Side-chain substitutions in an antibody Fv directed at RelG

A surface that mixes exposed nonpolar side chains with charges of both signs poses a chemical problem: a binder must cover the oily patches without stripping water from charges that it cannot pair. The site considered here, formed by helices and neighbouring loops of the Mycobacterium tuberculosis toxin RelG, was such a surface. All structures and effects on binding were computed, and none was checked by experiment.

The RelG sequence was: MPYTVRFTTTARRDLHKLPPRILAAVVEFAFGDLSREPLRVGKPLRRELAGTFSARRGTYRLLYRIDDEHTTVVILRVDHRADIYRR

The starting Fv was: VH: EVQLVQSGAEVKKPGSSVKVSCKASGGNFRRFSFSWVRQAPGQGLEWMGVIIPIYDYTNYAQKFQGRVTITADESTSTAYMELSSLRSEDTAVYYCARLGGGIDGFAYWGQGTLVTVSS VL: NFMLTQPHSVSESPGKTVTISCTRSSGSIRRSPVQWYQQRPGSAPTTVIYEDSKRPSGVPDRFSGSIDSSSNSASLTISGLKTEDEADYYCQSYDLDTDVDVFGGGTKLTVL

Here is the predicted structure of the unmutated complex.
């Protein structure tokens, strides 16, 4: 059962700053693999970000939380970096 | 699963136009990007342009700017590439392709459409 | 735009290993992920490597990809060569400055 995907106001601002091809990739990921398997495609974060997850694909990363009660993934931030560090 | 099915082969005269279709299935058409890539006989892959329907965005390789138009029809889940002012060097197989699941590059390709330009 | 340069052809015997290079002309190879496509005659390309080194489901693990920052290049390595590996191979990367996709010129692999 796929999760509903939502973007916060901040995450939507992040989307508007992306190169168009990266935006297309983020949309396909968010409503595809992330929606279907949010625990598998990302990793839980620790410390001050505990309770959230990070999923990295190529040059972008999504920060999100999972609301199991409502079967919803809430995307909090979308970061894009052209500079890939340690592959 | 995701499939991209293209229109059939065409024979065209110099100076005319061709419009190739690419029907997509398996998923939400608006959220896909569709790129067009061509390959002349014995040559390599050449990127022509892209459409991202949900954002009304198109971009074309400079070589084709002014001659190519890429469009999408959401009601039929079909992307189109139209190339005008055809020349013999436009003889090629034209592929549609889309990204898969994030940034896999072109994870899905149509079967290709041969366009032959001859007098 | 940058260019991606590949050797025109490579050949090697069955069971051996071949490496196909893909050199980026300007800007760092690390700025964008590199994909590799295999194309057999008369067929559409298929992905064998994405995001530098990842394999799609169904692609044998004898296909591997790597990045070398010092030579500003990507490489596709095929070990245990089989006759069915005979194909054209293309690298591809995205140009973030101009929002276009760039393909390498292609490499014909012959398995002798």
């Amino acid at each position: 059962m796929p999760y509903t995907v939502r973007f916060t106001t901040t995450a939507r601002r992040d989307l508007h700053k992306l190169p168009p091809r990266i935006l297309a990739a983020v949309v396909e990921f968010a409503f595809g693999d992330l929606s279907r398997e949010p625990l598998r495609v990302g990793k839980p974060l620790r410390r001050e970000l505990a309770g959230t997850f990070s999923a990295r694909r190529g040059t972008y990363r999504l920060l999100y939380r999972i609301d199991d009660e409502h079967t919803t993934v809430v995307i909090l931030r979308v970061d894009h970096r052209a500079d890939i560090y340690r592959r | 699963e995701v499939q991209l099915v293209q229109s059939g082969a065409e024979v065209k005269k110099p100076g005319s136009s061709v419009k190739v279709s690419c029907k997509a299935s398996g998923g939400n058409f608006r959220r896909f990007s569709f790129s067009w890539v061509r390959q002349a006989p014995g040559q390599g892959l050449e990127w022509m342009g892209v459409i991202i329907p949900i954002y009304d965005y198109t971009n074309y390789a400079q070589k084709f700017q002014g001659r190519v138009t890429i469009t999408a029809d959401e009601s039929t889940s079909t992307a189109y590439m139209e190339l005008s002012s055809l020349r013999s060097e436009d003889t090629a197989v034209y592929y549609c392709a889309r990204l898969g699941g994030g940034i896999d590059g072109f994870a899905y390709w149509g079967q290709g459409t041969l366009v032959t330009v001859s007098s | 735009n940058f260019m991606l340069t590949q050797p025109h052809s490579v050949s090697e015997s069955p069971g051996k290993t071949v490496t196909i290079s893909c050199t980026r002309s300007s800007g760092s190879i690390r700025r964008s992920p590199v994909q590799w496509y295999q194309q057999r005659p008369g067929s559409a390309p298929t992905t064998v490597i994405y995001e530098d080194s990842k394999r799609p489901s169904g692609v044998p693990d004898r296909f591997s990809g790597s990045i070398d920052s010092s030579s500003n290049s990507a490489s596709l390595t095929i070990s245990g060569l089989k006759t069915e590996d005979e194909a054209d191979y293309y690298c591809q990367s995205y140009d973030l400055d101009t929002d276009v996709d760039v393909f390498g010129g292609g490499t014909k692999l012959t398995v002798l």

Residues were numbered sequentially along each chain. Antibody residues are marked VH or VL, and unmarked residues belong to RelG. At the start, the VH loops lay along the helix running from Pro20 to Phe31, while VL reached Arg21 and the loop containing Gly58.

Round 1 combined VH F32H with VL L96T and scored below the starting design, which remained the running best. VH Phe32 had rested against Glu28, and VL Leu96 against Pro19 and His80. The variant could not be placed reliably, so a loss of nonpolar packing was only a possible explanation.

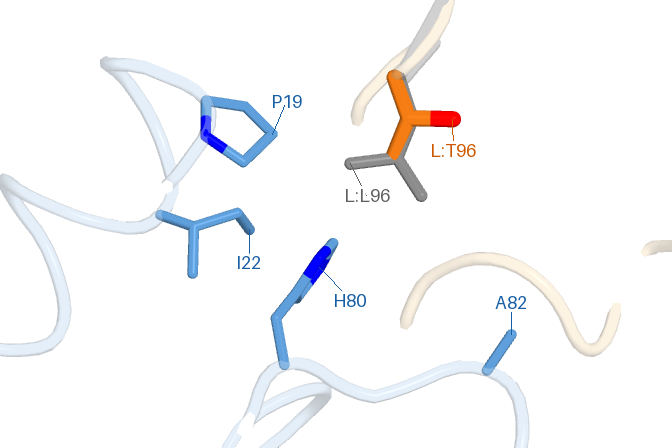
VL L96T is shown with Pro19, Ile22, His80 and Ala82, with the old side chain gray, the new one orange and RelG residues blue. Dashes in these pictures mark polar contacts in a single prediction; the discussion ignores those that don't recur across predictions.

Round 2 paired VH R31H with VL R30G, and the modelled interaction became much stronger. VH His31 kept the arginine's packing against Val27 and Phe31, while VL position 30 only grazed the loop around Tyr85 and Arg86, before and after. Shedding positive charge near an arginine-rich surface may have helped. Both substitutions were carried forward.

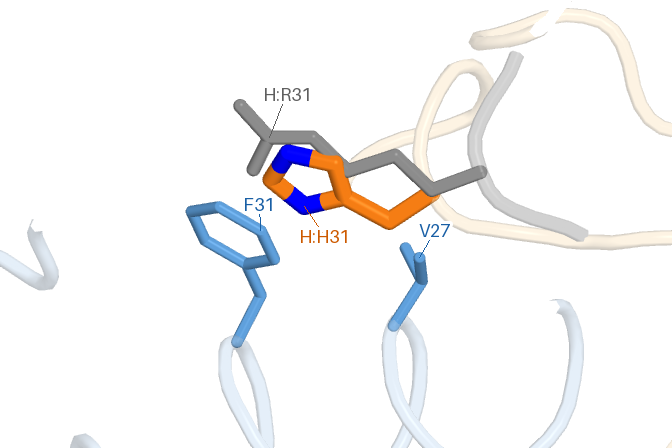
VH R31H is shown with Val27 and Phe31.

In round 3, VH S33T and G105A with VL T98N and D101E gave a large predicted gain, and all four entered the running best. In CDR-H1, VH Ser33 had only brushed Ala24 and Glu28 in the preceding model, whereas threonine, with its extra methyl group, packed against both and against Val27, and made a backbone hydrogen bond to Glu28. The longer VL Glu101 kept the salt bridge to Arg21 and added packing. VH position 105 still skimmed Arg21, and VL position 98 still had no steady contact. This round could not apportion the credit.

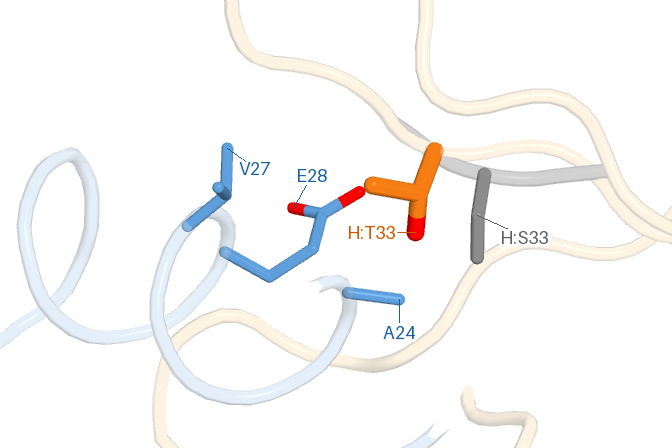
VH S33T is shown with Ala24, Val27 and Glu28.

Round 4 introduced VH R98H and L99K, producing a far poorer predicted binder. In CDR-H3, VH Arg98 had formed a salt bridge with Glu28, and VH Leu99 had covered Arg21, Ala24, Ala25 and Glu28. No dependable complex emerged, but a mostly neutral histidine would probably forfeit the salt bridge, and lysine would bring charge onto the alanines.

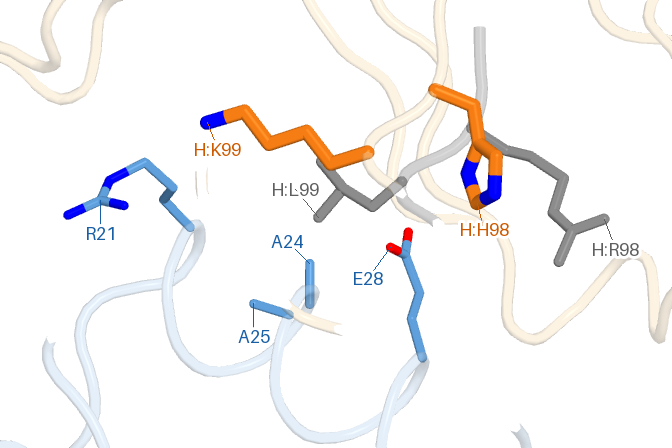
VH R98H and L99K are shown with Arg21, Ala24, Ala25 and Glu28.

Round 5, comprising VH T33E, F34Y, Y55S and L99R, scored far below the running best. The Fv adopted a different pose, giving up the helix contacts of VH Thr33, Tyr55 and Leu99. VH Glu33 now paired with Arg13 and hydrogen-bonded to Thr10, VH Ser55 made a backbone hydrogen bond to Lys17, and VH Arg99 lay on Thr9, near the like charge of Arg13. VH position 34 had no steady contact in either model. The new charges plausibly did not suit the original site.

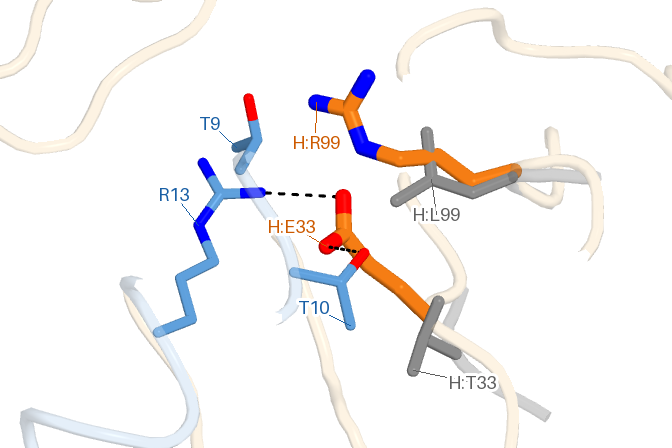
VH T33E and L99R are shown with Thr9, Thr10 and Arg13, with the old binder overlaid on the new pose.

The substitutions of round 6, VH F32Y and T33H, were predicted to be highly damaging. VH Phe32 had been marginal to Glu28, but VH Thr33 had sat directly on the helix. An imidazole ring may have been too bulky there, although the variant's placement was too uncertain to show this.

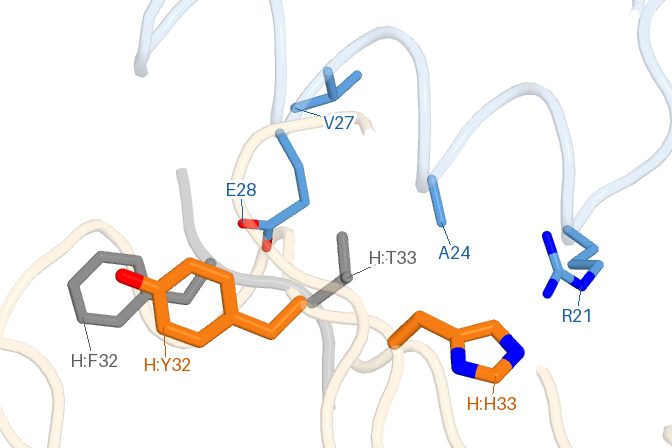
VH F32Y and T33H are shown with Arg21, Ala24, Val27 and Glu28.

Round 7 tested VL R31Y alone and brought a large predicted loss. The arginine had lightly touched Thr59, Ala82 and Tyr85, and the tyrosine packed against Tyr85. Across the interface, however, VH Thr33 lost its packing with Val27 and Glu28, and VH Ile52 left Leu23. The new aromatic contact seemed to come at the expense of the fit of VH.

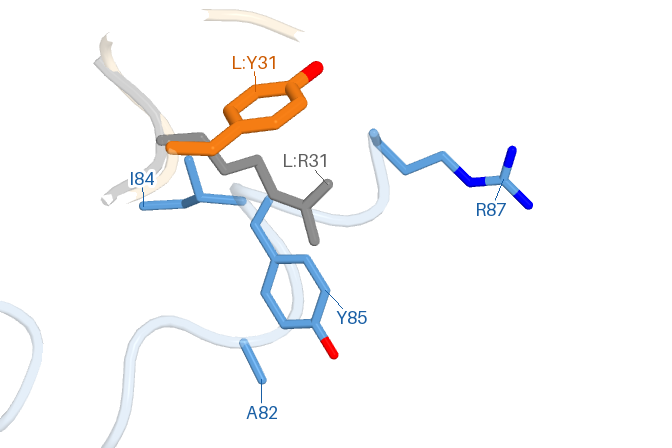
VL R31Y is shown with Ala82, Ile84, Tyr85 and Arg87.

With VH H31Y and VL G30R in round 8, the modelled interaction became much weaker. VH Tyr31 lay against Phe31 as histidine had. VL Arg30 gained packing and a backbone hydrogen bond with Arg86, but brought like charges together. That repulsion may have contributed, as may the loss of the backbone hydrogen bond between VH Gly101 and Asp33.

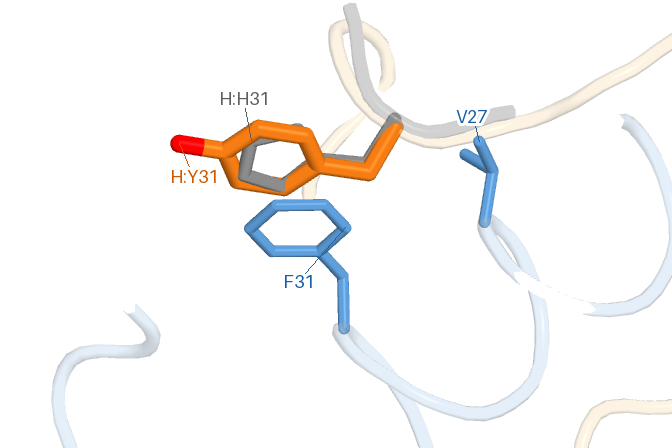
VH H31Y is shown with Val27 and Phe31.

Round 9 combined VH T33N, Y55M, G101S and D104L and scored far below the running best. VH Asn33 hydrogen-bonded to Glu28 but no longer covered Val27, and VH Met55 scarcely reached Leu23 and Val27, where the tyrosine had packed. VH Ser101 lost the backbone bond to Asp33. VH Leu104 traded a salt bridge with Arg21 for a backbone hydrogen bond and contact with Ile22. Any of these losses could have mattered.

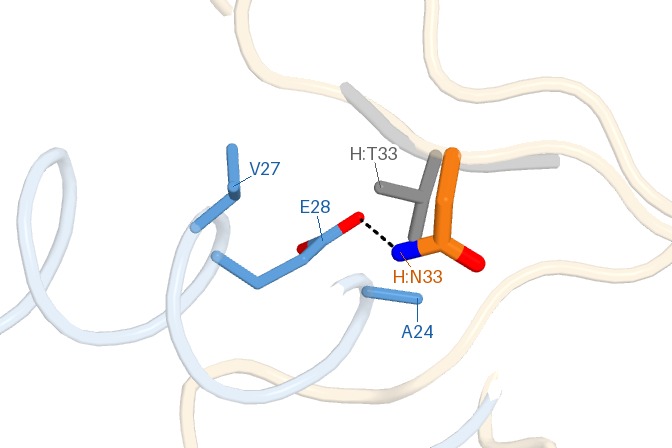
VH T33N is shown with Ala24, Val27 and Glu28.

In round 10, VH G101V alone made a far poorer predicted binder. The glycine had formed a backbone-to-backbone hydrogen bond with Asp33, and the valine variant had no well-defined pose. This part of CDR-H3 may have needed the close approach or unusual backbone angles that glycine allows.

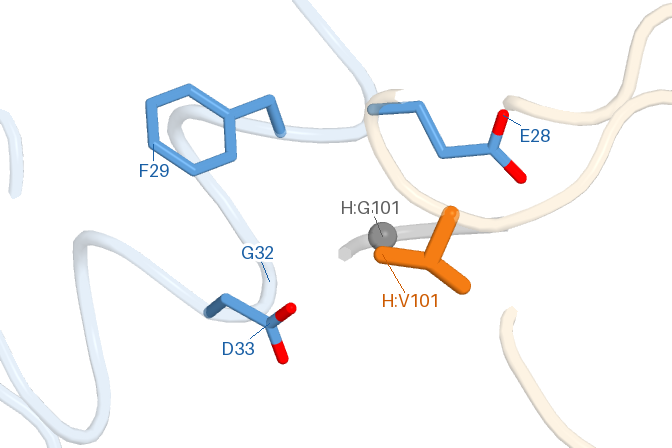
VH G101V is shown with Glu28, Phe29, Gly32 and Asp33.

Round 11 joined VH F32H to VH T33L, with a large predicted loss. VH His32 moved into contact with Glu28, but VH Leu33 packed against Arg21 and Ala24, abandoning the threonine's contacts with Val27 and Glu28. VH Ile54 also came away from Val27 and Phe31, suggesting that the helix sat differently against the VH loops.

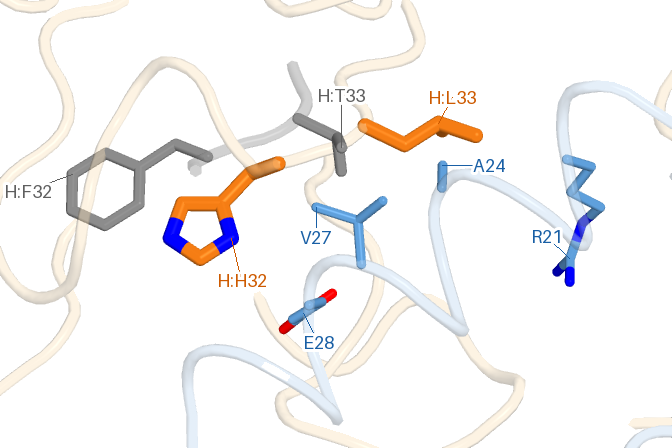
VH F32H and T33L are shown with Arg21, Ala24, Val27 and Glu28.

VL E51L and D99A, in round 12, were predicted to be tolerated, scoring about level with the running best, and were not retained. VL Leu51 stayed against Gly58 without the glutamate's hydrogen bond to its backbone, and VL Ala99 still touched Pro20. Neither carboxylate appeared essential, although new contacts, including a salt bridge from VL Asp52 to Arg87, may have offset the losses.

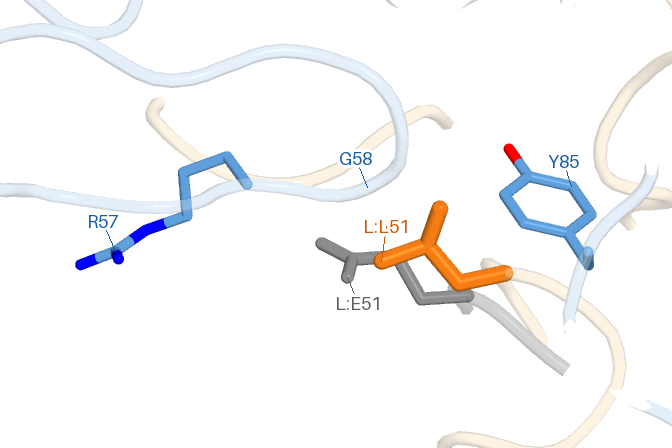
VL E51L is shown with Arg57, Gly58 and Tyr85.

Round 13 made the reversion VH T33S, and the modelled interaction weakened. Serine kept the backbone hydrogen bond to Glu28 but lost the packing against Ala24, Val27 and Glu28, while VH Ile54 lost Val27 and Phe31. This isolated one substitution from round 3 and suggested that the threonine methyl group helped to seat the helix.

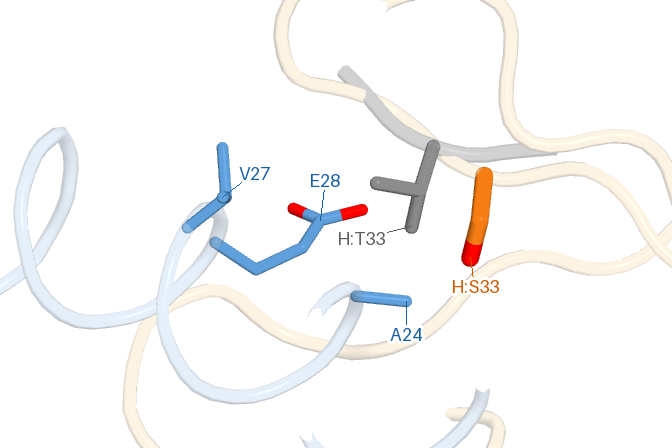
VH T33S is shown with Ala24, Val27 and Glu28.

Round 14 made the reversion VL G30R, which scored below the running best. Like glycine, the arginine only grazed Tyr85, so local contacts explained little. As in round 8, VH Gly101 lost its bond to Asp33 and VH Leu99 its contact with Glu28, hinting at an indirect effect. The larger predicted loss in round 8 suggested that VH H31Y had carried an additional cost.

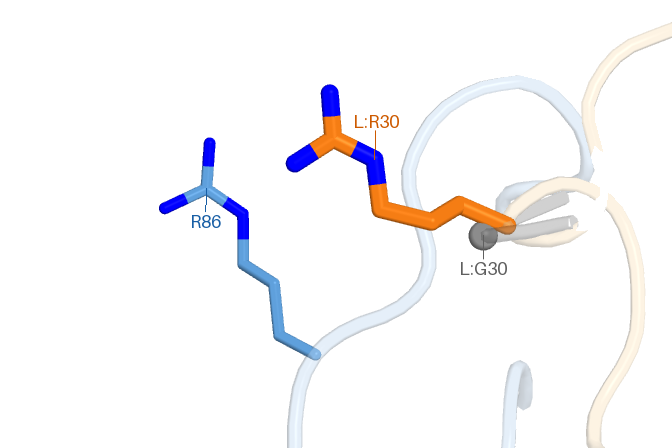
VL G30R is shown with Arg86.

In round 15, VH L99F left predicted binding essentially unchanged and was not adopted. Phenylalanine covered Arg21, Ala24, Ala25 and Glu28 just as leucine had, so the position apparently accepted a larger nonpolar group without benefit. The bond between VH Gly101 and Asp33 disappeared here too, indicating that its loss need not be costly.

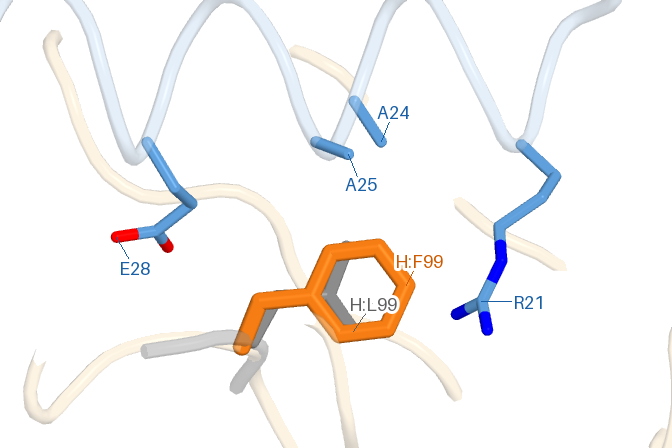
VH L99F is shown with Arg21, Ala24, Ala25 and Glu28.

Round 16 brought together VH T33E and Y55I with VL G30D and E51K, a set predicted to be severely damaging. The replaced residues had contacted the helix through VH, and Gly58 and the fringe of Tyr85 and Arg86 through VL. The new complex was too uncertain to interpret, though a glutamate beside Glu28 would be expected to repel it.

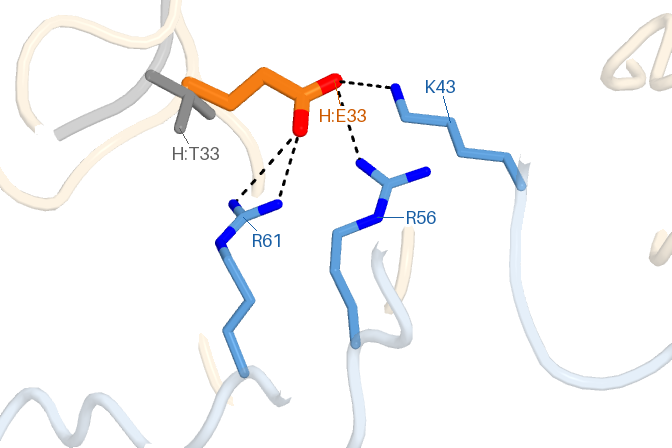
VH T33E is shown with Lys43, Arg56 and Arg61, with the old binder overlaid on the new pose.

Round 17 paired VH T33E with VL R31Y and yielded a much poorer predicted binder. No reliable pose showed what replaced the helix packing of VH Thr33 or the light loop contacts of VL Arg31. Because VL R31Y had caused a large predicted loss alone, the glutamate's share was unknown.

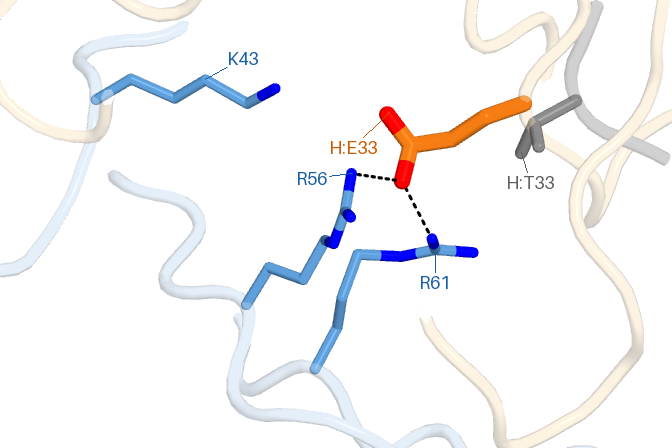
VH T33E appears beside Lys43, Arg56 and Arg61, with the old binder superposed on the new pose.

In round 18, VH Y57I was predicted to be advantageous and joined the running best. The CDR-H2 tyrosine had packed against Pro20, whereas isoleucine merely brushed Leu23, and VL Leu96 gained contact with Ile22. Removing the ring may have let the start of the helix settle against VL, since the local contacts did not account for the gain.

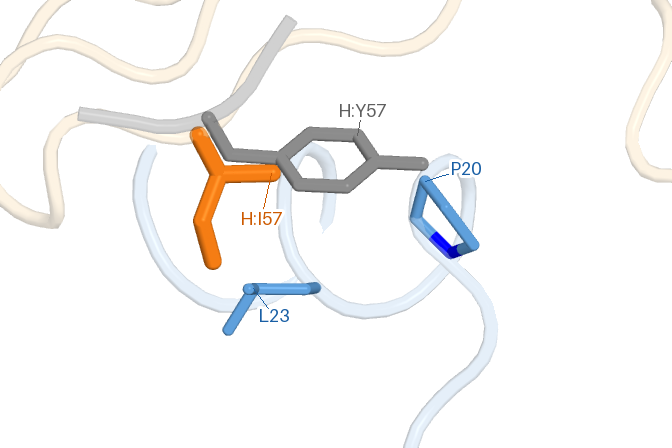
VH Y57I is shown with Pro20 and Leu23.

Round 19 introduced VH N59R and VL D52F, and the modelled interaction became weaker. VH position 59 stayed against Pro20. VL Phe52 packed against Ile84 and Tyr85 but gave up the aspartate's hydrogen bond to Tyr85 and salt bridge with Arg86. Those polar losses were a plausible cause, although neither substitution was tested separately.

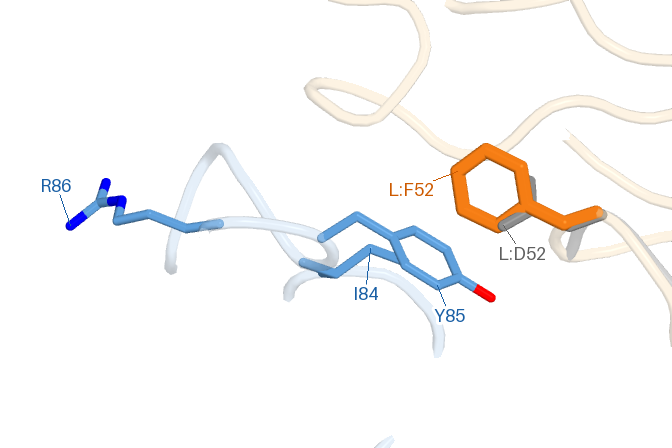
VL D52F is shown with Ile84, Tyr85 and Arg86.

The best design overall came from round 18 and carried VH R31H, S33T, Y57I and G105A with VL R30G, T98N and D101E. It was a far better predicted binder than the starting Fv, and its interface was modelled with confidence.

Its sequence was: VH: EVQLVQSGAEVKKPGSSVKVSCKASGGNFRHFTFSWVRQAPGQGLEWMGVIIPIYDITNYAQKFQGRVTITADESTSTAYMELSSLRSEDTAVYYCARLGGGIDAFAYWGQGTLVTVSS VL: NFMLTQPHSVSESPGKTVTISCTRSSGSIGRSPVQWYQQRPGSAPTTVIYEDSKRPSGVPDRFSGSIDSSSNSASLTISGLKTEDEADYYCQSYDLDNDVEVFGGGTKLTVL

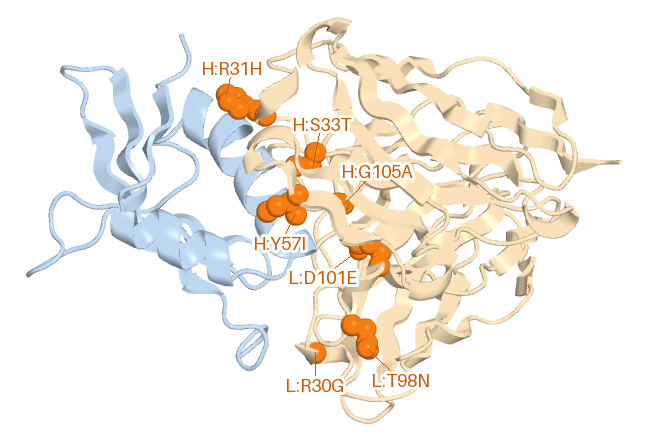
The whole final complex is shown with RelG pale blue, the Fv pale orange and side chains that differ from the start as orange spheres.

Taken together, the predictions favored a closely fitted, largely nonpolar cover over the RelG helix. At VH position 33 they preferred threonine, small and branched, against Ala24, Val27 and Glu28; serine scored below it, as did every combination containing a larger residue there. VH position 99 accepted leucine or phenylalanine over Ala24 and Ala25. VH His31, Ile52, Ile54 and Tyr55 covered the patch formed by Leu23, Val27 and Phe31, VL Leu96 lay against Pro19 and Ile22, and isoleucine was preferred to tyrosine at VH position 57.

Around this cover, the favored model paired charges: VH Arg98 with Glu28, VH Asp104 and VL Glu101 with Arg21, and VL Asp52 with Arg86, although these positions were changed only in combinations. Glycine was preferred at VH position 101 and VL position 30, while the acids at VL positions 51 and 99 were replaceable. The predictions argued against charge at VH positions 33 and 99, arginine at VL position 30, tyrosine at VL position 31, and new peripheral contacts made at the expense of the fit on the helix.